# Editing a minibinder against acylphosphatase

The starting design is a 74-residue helical minibinder with no reliably predicted position on its target, an acylphosphatase from Bacillaceae. All structures and binding outcomes here are computed, not measured.

Target sequence: MKYVRIHVRGRVQGVGFRFFTQQLAMEHHVFGWVRNEDDGSVLIEATADDQDMKNFITQIKQGPSRFAKVQEADVTKLKGDPGFTSFGIKG

Starting design: MTEKETIELILAKVGEADDSNSEAEKTGDKEKIEKNRKIMREAIEALKEIKKKSKSSKVRLKAKRAIYIIKQIL

Predicted structure:
């Protein structure tokens, strides 16, 4: 199991990025949450098996569509088990 | 546009409407909330058409999952 924080910068708010992230998480069996930040970035916390996490991060970096542009995706490995059982949008 | 790209565009539009509703709830703008919910309902109908007509099992599954997610936030 991997537990990570992903901080996404670029044209990522108001373009359905959070909804894309939730859909992607369901496809890759990723649990956690996604949130818009006041500075225009998007923050994700996620848990998954190694391969699912790798695939999830790859797709996050590609972005959902031509209307979103991921310029940075900073991935930080976290310790512990947060106990996520679903993937939600926090705001 | 491919069917996959059409689904992705629909989801982007729903995500924008959901972002807009998060702000509208803070200001009590009931008219904007209802407009955004109408966009989400129309998105569901468009996705149902793609699911019904597509010959790709991957596209049909993507449309099915999209409908489910949208229904969770209506």
């Amino acid at each position: 199991m991997k537990y990570v924080r992903i901080h996404v910068r670029g044209r990522v708010q108001g373009v359905g990025f959070r909804f894309f992230t939730q859909q992607l998480a369901m496809e890759h069996h990723v649990f956690g949450w996604v949130r818009n930040e006041d500075d225009g970035s998007v923050l994700i916390e996620a848990t998954a098996d190694d391969q699912d996490m790798k695939n999830f991060i790859t797709q996050i970096k590609q972005g959902p569509s031509r209307f979103a542009k991921v310029q940075e995706a900073d991935v930080t490995k976290l310790k512990g088990d947060p106990g996520f059982t679903s993937f939600g949008i926090k705001g | 546009m491919t069917e996959k790209e059409t689904i992705e565009l629909i989801l982007a539009k729903v995500g924008e409407a959901d972002d807009s509703n998060s702000e509208a709830e803070k200001t009590g703008d009931k008219e904007k909330i209802e407009k955004n919910r109408k966009i989400m309902r129309e998105a569901i109908e468009a996705l149902k058409e793609i699911k019904k007509k597509s010959k790709s099992s991957k596209v049909r599954l993507k449309a099915k999952r999209a409908i489910y997610i949208i229904k969770q936030i209506l």

Each round edits the template, meaning the best binder so far, and is judged against it.

## Round 1: Ile73His

Ile73 lies in binder helix 3 and has no contacts we can trust. Carrying Ile73His, the binder is predicted to interact more strongly with the target. His73 rests against target Phe19 and Ile89, so its ring may help settle the helix. The edit is kept.

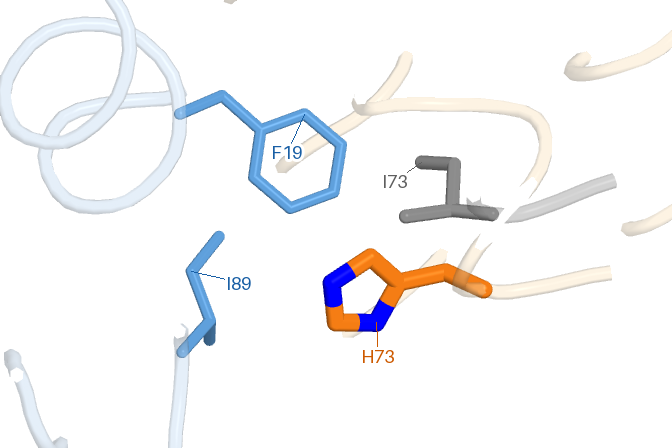
Ile73His by target Phe19 and Ile89, with the old side chain gray, the new one orange and target residues blue. The close-ups each come from a single predicted structure, whose polar contacts are dashed; only those that persist from model to model count as bonds in the text.

## Round 2: Glu8Gln, Leu9Trp, Glu16Lys, Arg65His

In helix 1, Glu8 grazes target Pro64 and Ser65, Leu9 meets target Phe67, and Glu16 brushes target Gly14. In helix 3, Arg65 contacts target Met26. Computed binding with these edits is essentially unaltered.

Trp9 and His65 keep the same partners, while Gln8 and Lys16 touch only lightly. A new salt bridge from binder Lys62 to target Glu27 brings no evident net benefit, and the template stands.

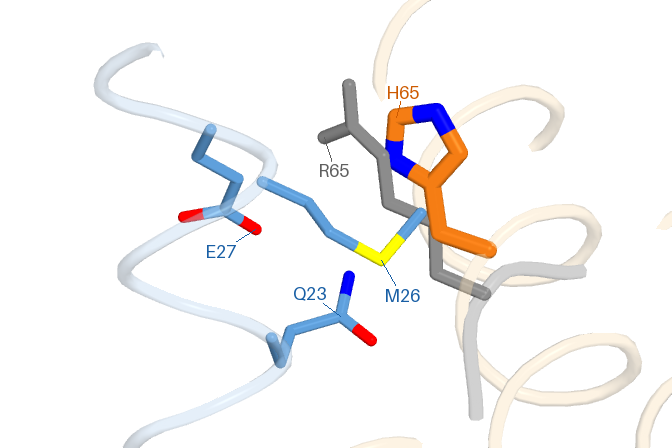
Arg65His beside target Gln23, Met26 and Glu27.

## Round 3: Ile70Val

Ile70, in helix 3, leans on target Phe19. The predicted effect of Ile70Val is favorable.

Val70 makes no lasting target contact, and binder Asp19 leaves target Gly14. However, binder Met1, Glu5 and Glu8 gain packing on the target's Pro64–Arg66 loop. The smaller side chain may let the binder settle differently. We keep Val70.

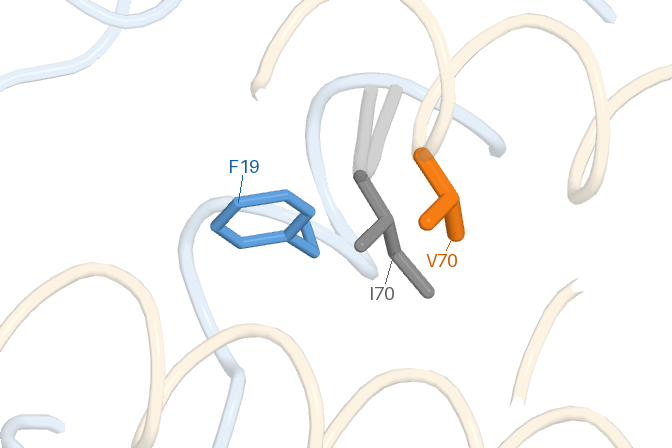
Ile70Val beside target Phe19.

## Round 4: Gly15Ala

Gly15, in helix 1, skims target Arg18 and Phe19. Our model suggests that Gly15Ala severely hinders recognition. The binder can no longer be placed reliably, so no contacts explain why one methyl group costs so much. The edit is dropped.

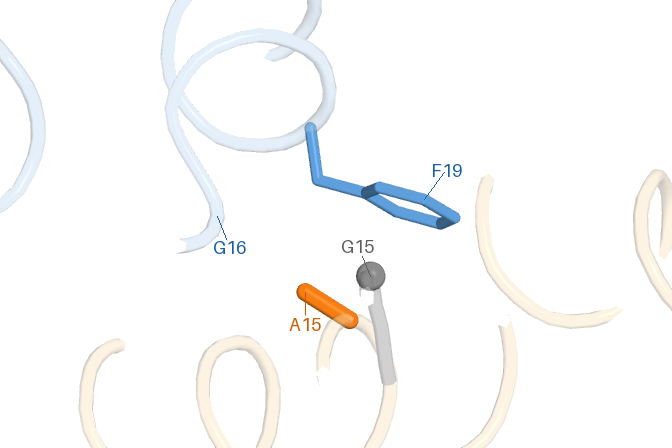
Gly15Ala near target Gly16 and Phe19.

## Round 5: Glu8Tyr, Leu9Met, Gly15Gln, Ile69Leu

Glu8 contacts target Pro64 and hydrogen-bonds to target Ser65, while Leu9 and Gly15 sit as before. Ile69, in helix 3, covers target Phe19, Gln22, Gln23 and Met26. Together, these edits strengthen predicted binding, and all enter the template.

Tyr8 spreads over target Phe20, Gln23 and Pro64, and Gln15 hydrogen-bonds to the backbone of target Arg18 and Phe19. Met9 retains target Phe67, and Leu69 gives up only target Phe19. Aromatic packing and backbone bonds plausibly help, but no edit is isolated.

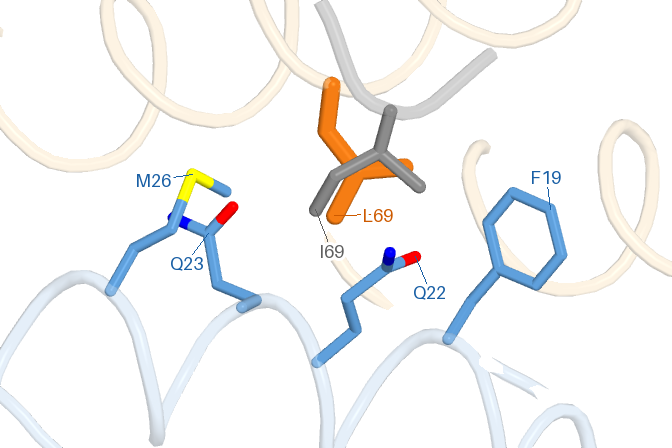
Ile69Leu among target Phe19, Gln22, Gln23 and Met26.

## Round 6: Leu11Ile, Gln15Asp, Asp19Glu, Arg65Tyr

Along helix 1, Leu11 touches target Phe19, Gln15 makes its backbone bonds, and Asp19 pairs with target Arg18. Arg65 lies against target Glu27. Relative to the template, the predicted outcome is a large loss.

Glu19 turns to target Asn36, while binder Asp15 and Asp18 pair with the arginine instead. Ile11 keeps its partner, and Tyr65 meets target Gln23 and Met26. Burying a charge at position 15 may be costly, though the edits cannot be separated. None is kept.

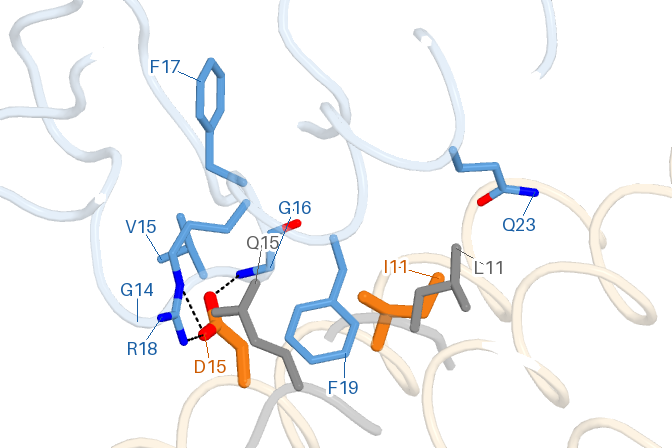
Gln15Asp and Leu11Ile near target Gly16, Arg18, Phe19 and Gln23.

## Round 7: Leu69Tyr

Leu69 nestles among target Gln22, Gln23 and Met26. Carrying Leu69Tyr, the binder has a far weaker predicted interaction. No dependable placement remains, perhaps because the rigid ring is too large for this spot on the target helix. Leucine stays.

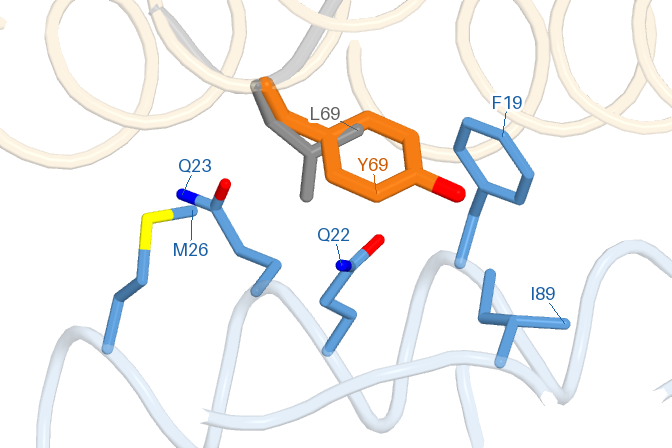
Leu69Tyr, overlaid on the earlier design's pose, near target Phe19, Gln22, Gln23 and Met26.

## Round 8: Asp18Glu

Asp18, in helix 1, touches target Phe19. Computed binding for Asp18Glu is far weaker. Glu18 finds no stable partner, and binder Gln15 loses a backbone hydrogen bond. Since the charge is unchanged, the extra length is the likely problem. The template stands.

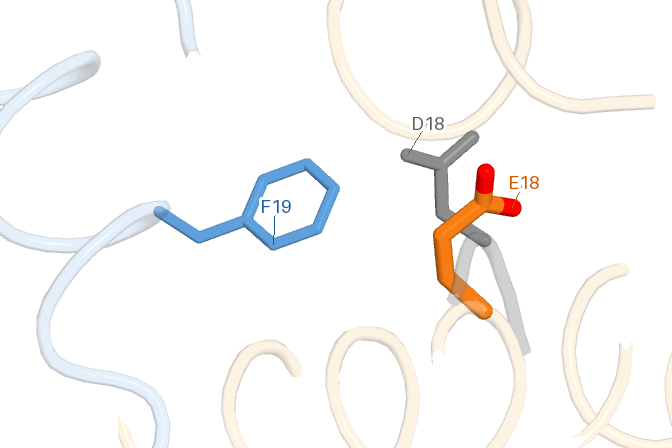
Asp18Glu beside target Phe19.

## Round 9: Gln15Ala, Asp18Val, Arg65Met, Tyr68Lys

Gln15 bonds to the target backbone, and Asp18 touches target Phe19. In helix 3, Arg65 and Tyr68 meet target Glu27 and Met26, respectively. The predicted effect is strongly favorable, and all four edits carry forward.

The binder shifts. Ala15 sits against target Phe19 and Phe20, Val18 against target Phe19, and Met65 against target Met26, which Lys68 only grazes. Binder Leu11 reaches target Phe20, and Tyr8 hydrogen-bonds to the backbone of target Arg66.

Nonpolar side chains probably suit this patch because they cover it without burying polar groups. Alanine at 15 fares badly in round 4, so its value appears to depend on the surrounding residues.

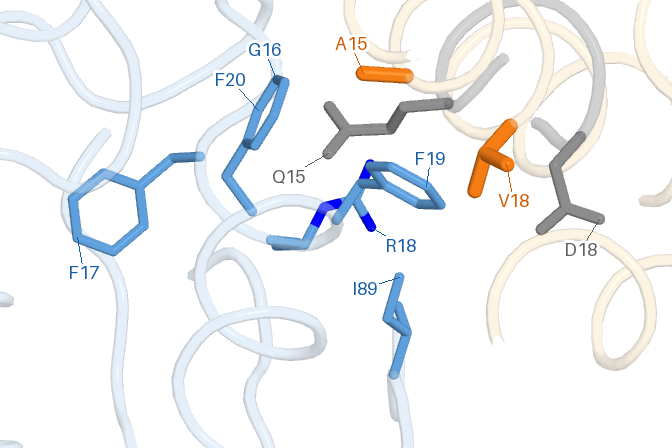
Gln15Ala and Asp18Val near target Arg18, Phe19, Phe20 and Ile89.

## Round 10: Leu69Asp

Leu69 now contacts target Phe19, Gln22, Gln23 and Met26. Our model suggests that Leu69Asp greatly hinders recognition. The binder's position becomes uncertain. Likely, aspartate gives up hydrophobic packing and must shed water with no positive partner nearby. We retain leucine.

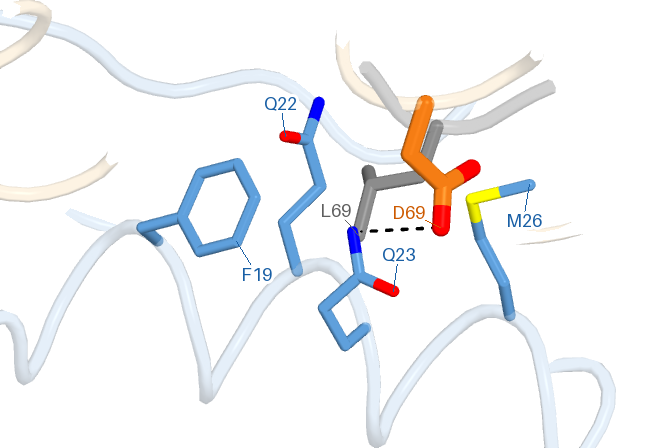
Leu69Asp with target Phe19, Gln22, Gln23 and Met26.

## Round 11: Glu16Phe

Glu16, in helix 1, has no consistent target partner. What Glu16Phe does to predicted binding is strengthen it.

Phe16 reaches target Val15 and Phe67, which lie in separate loops. Binder Ala12 also gains target Phe67, Ala15 gains target Gly16, and Asp19 bonds to the backbone of target Val15. The ring seems to seat this stretch of helix against both loops, and it joins the template.

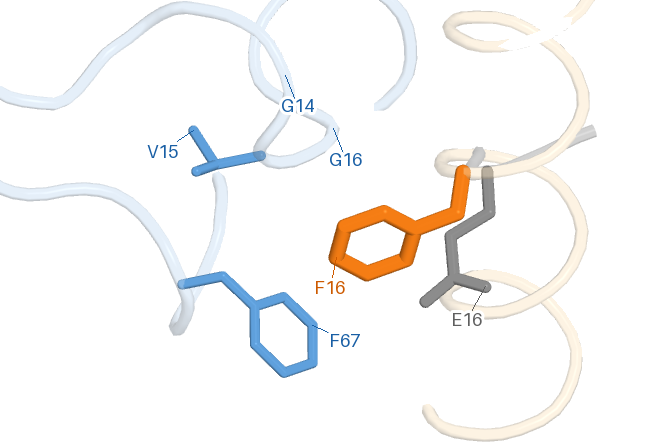
Glu16Phe near target Gly14, Val15, Gly16 and Phe67.

## Round 12: Ala15Met

Ala15 fits against target Gly16, Phe19 and Phe20. The predicted outcome for Ala15Met is a heavy loss against the template. Met15 keeps those partners, but binder Phe16 loses both of its own and Asp19 loses a backbone bond. The longer chain may prop the helix away from the loops. Alanine stays.

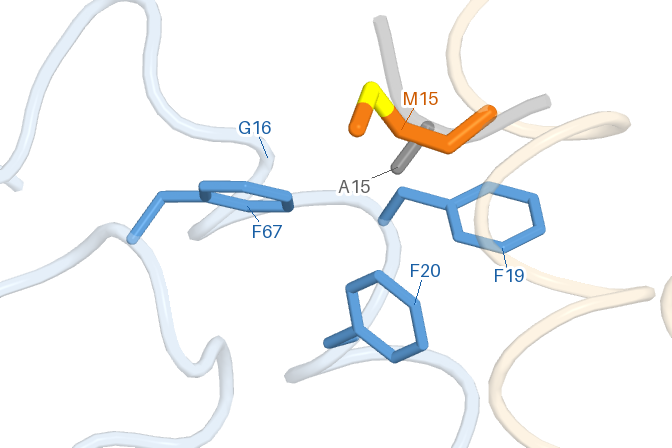
Ala15Met among target Gly16, Phe19, Phe20 and Phe67.

## Round 13: Val18Phe

Val18 rests on target Phe19. Carrying Val18Phe, the binder is expected to hold the target more weakly. Phe18 contacts target Ile89 instead, suggesting that the ring overshoots the surface valine covers. The edit is dropped.

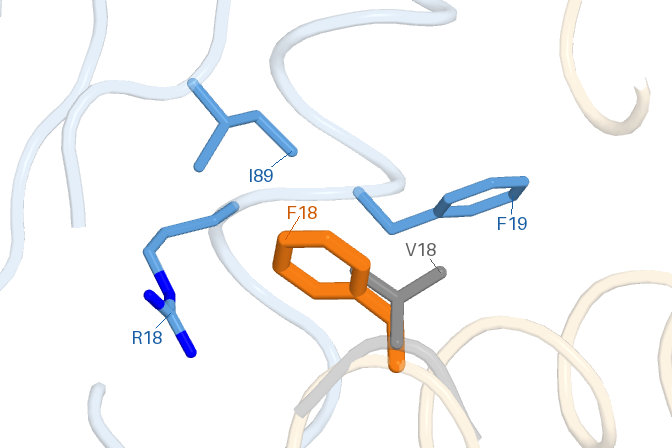
Val18Phe near target Arg18, Phe19 and Ile89.

## Round 14: Leu11Gln, Phe16Leu, Val18Ile, Asp19Asn

Leu11 covers target Phe19 and Phe20, Phe16 bridges the two loops, and Val18 touches target Phe19. Asp19 bonds to the backbone of target Val15 and Gly16 and forms a salt bridge with target Arg18. Computed binding for this set is much weaker.

Leu16 loses steady contact, and neutral Asn19 makes only a hydrogen bond to the arginine. Gln11 and Ile18 keep their packing, with Gln11 also bonding to target Gln23. The loosened grip on the loops is a plausible cause, though no edit is tested alone. The template stands.

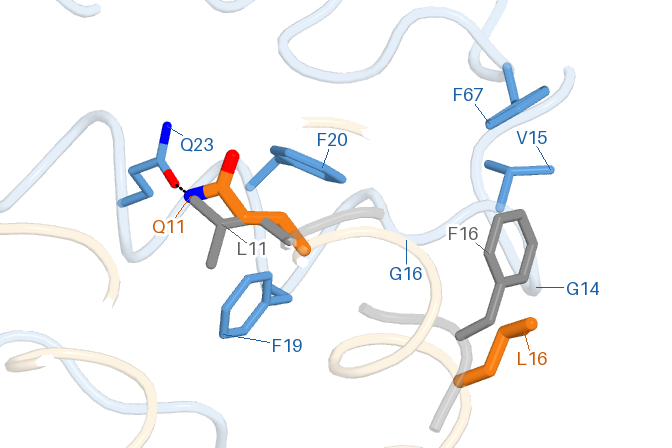
Leu11Gln and Phe16Leu near target Val15, Phe19, Phe20, Gln23 and Phe67.

## Round 15: Ala15Tyr

Ala15 still faces target Gly16, Phe19 and Phe20. The modelled effect of Ala15Tyr is strongly detrimental. Tyr15 gains a backbone bond to target Gly16 but leaves target Phe20. It also contacts target Val15, which binder Phe16 and Asp19 lose, so it apparently displaces its neighbors. We discard it.

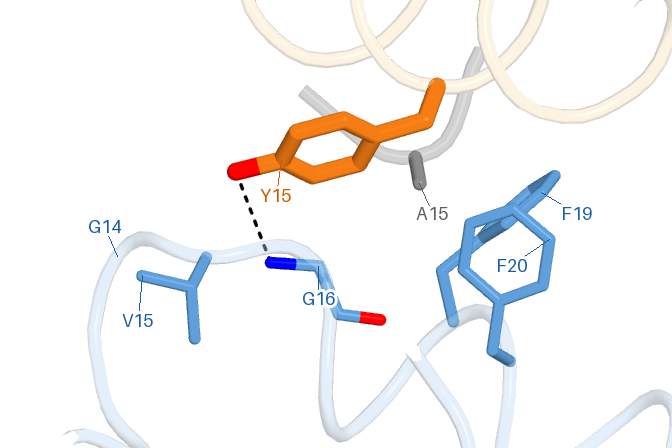
Ala15Tyr among target Val15, Gly16, Phe19 and Phe20.

## Round 16: Val14Leu

Val14, in helix 1, borders target Phe19. Our model suggests that Val14Leu sharply hinders recognition. Leu14 touches the same ring, so the contacts leave this result unexplained. Valine stays.

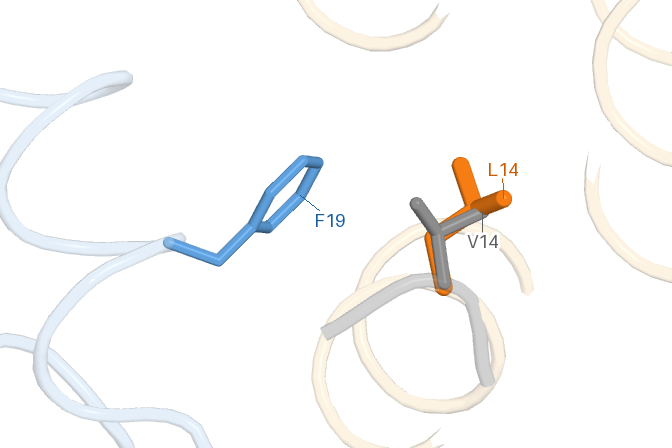
Val14Leu beside target Phe19.

## Round 17: Ala15Ile

Ala15 presents its methyl group to target Gly16, Phe19 and Phe20. Ala15Ile greatly weakens predicted binding. No trustworthy complex emerges. As with methionine and tyrosine, the side chain probably exceeds the room this template allows, and the edit is dropped.

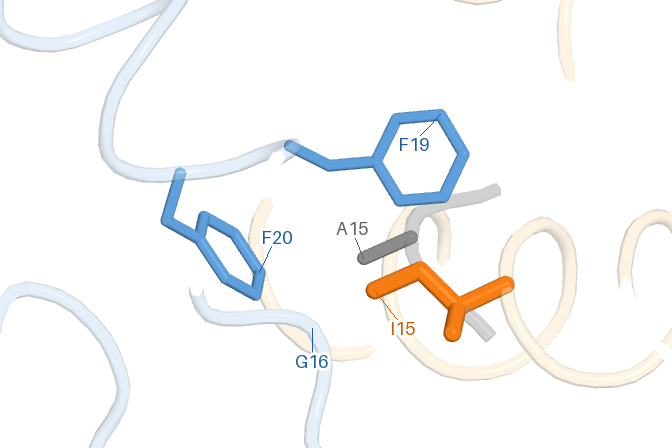
Ala15Ile with target Gly16, Phe19 and Phe20.

## Round 18: Ala12Lys

Ala12, in helix 1, touches target Phe67. Compared with the template, Ala12Lys is a predicted loss. Lys12 keeps that contact, but binder Ala15 parts from target Gly16, hinting that the long, charged chain disturbs the helix's seating. Alanine stays.

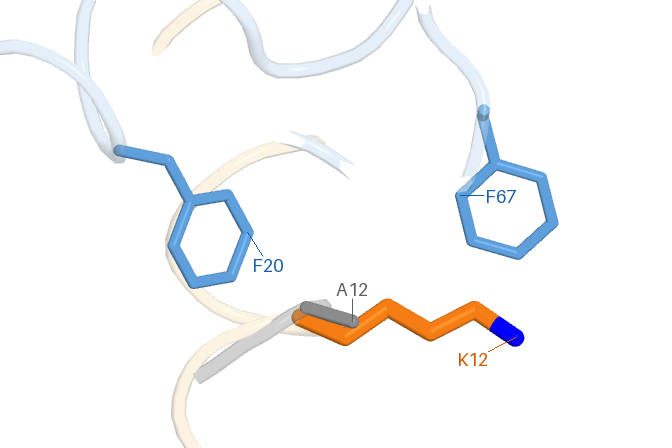
Ala12Lys near target Phe20 and Phe67.

## The final design

The best design is the template from round 11, predicted to bind far better than the start. Its net edits are Glu8Tyr, Leu9Met, Gly15Ala, Glu16Phe, Asp18Val, Arg65Met, Tyr68Lys, Ile69Leu, Ile70Val and Ile73His.

Final sequence: MTEKETIYMILAKVAFAVDSNSEAEKTGDKEKIEKNRKIMREAIEALKEIKKKSKSSKVRLKAKMAIKLVKQHL

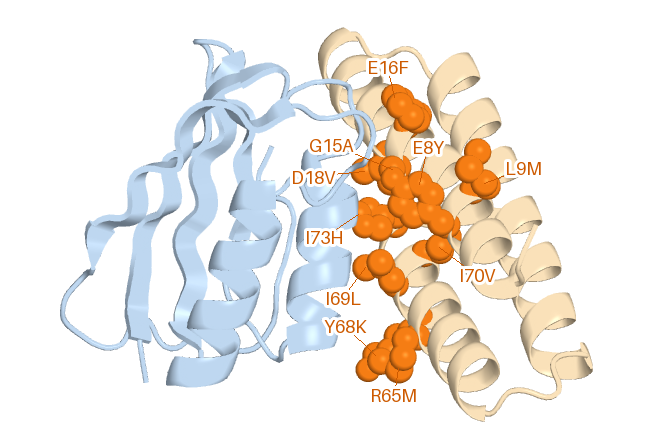
The final complex, with the target pale blue, the binder pale orange and side chains that differ from the start as orange spheres.

## What this target wants

The predictions favor a closely fitted, mostly nonpolar surface around target Phe19 and Phe20. Binder helix 1 supplies Tyr8, Leu11, compact valines at 14 and 18, and a small alanine at 15. Helix 3 adds aliphatic Leu69 and the His73 ring, with Met65 covering target Met26.

At the target's loops, they favor a small binder residue at 12, an aromatic ring at 16, and an aspartate at 19 that reaches both the backbone and target Arg18. Salt bridges from binder Glu5 to target Arg66 and from binder Lys62 to target Glu27 flank the interface, though neither is tested directly.

In this arrangement, the predictions disfavor extra bulk at binder positions 12, 14, 15 and 18, and either aspartate or tyrosine at 69. They also warn against gaining a contact at the cost of those its neighbors already make.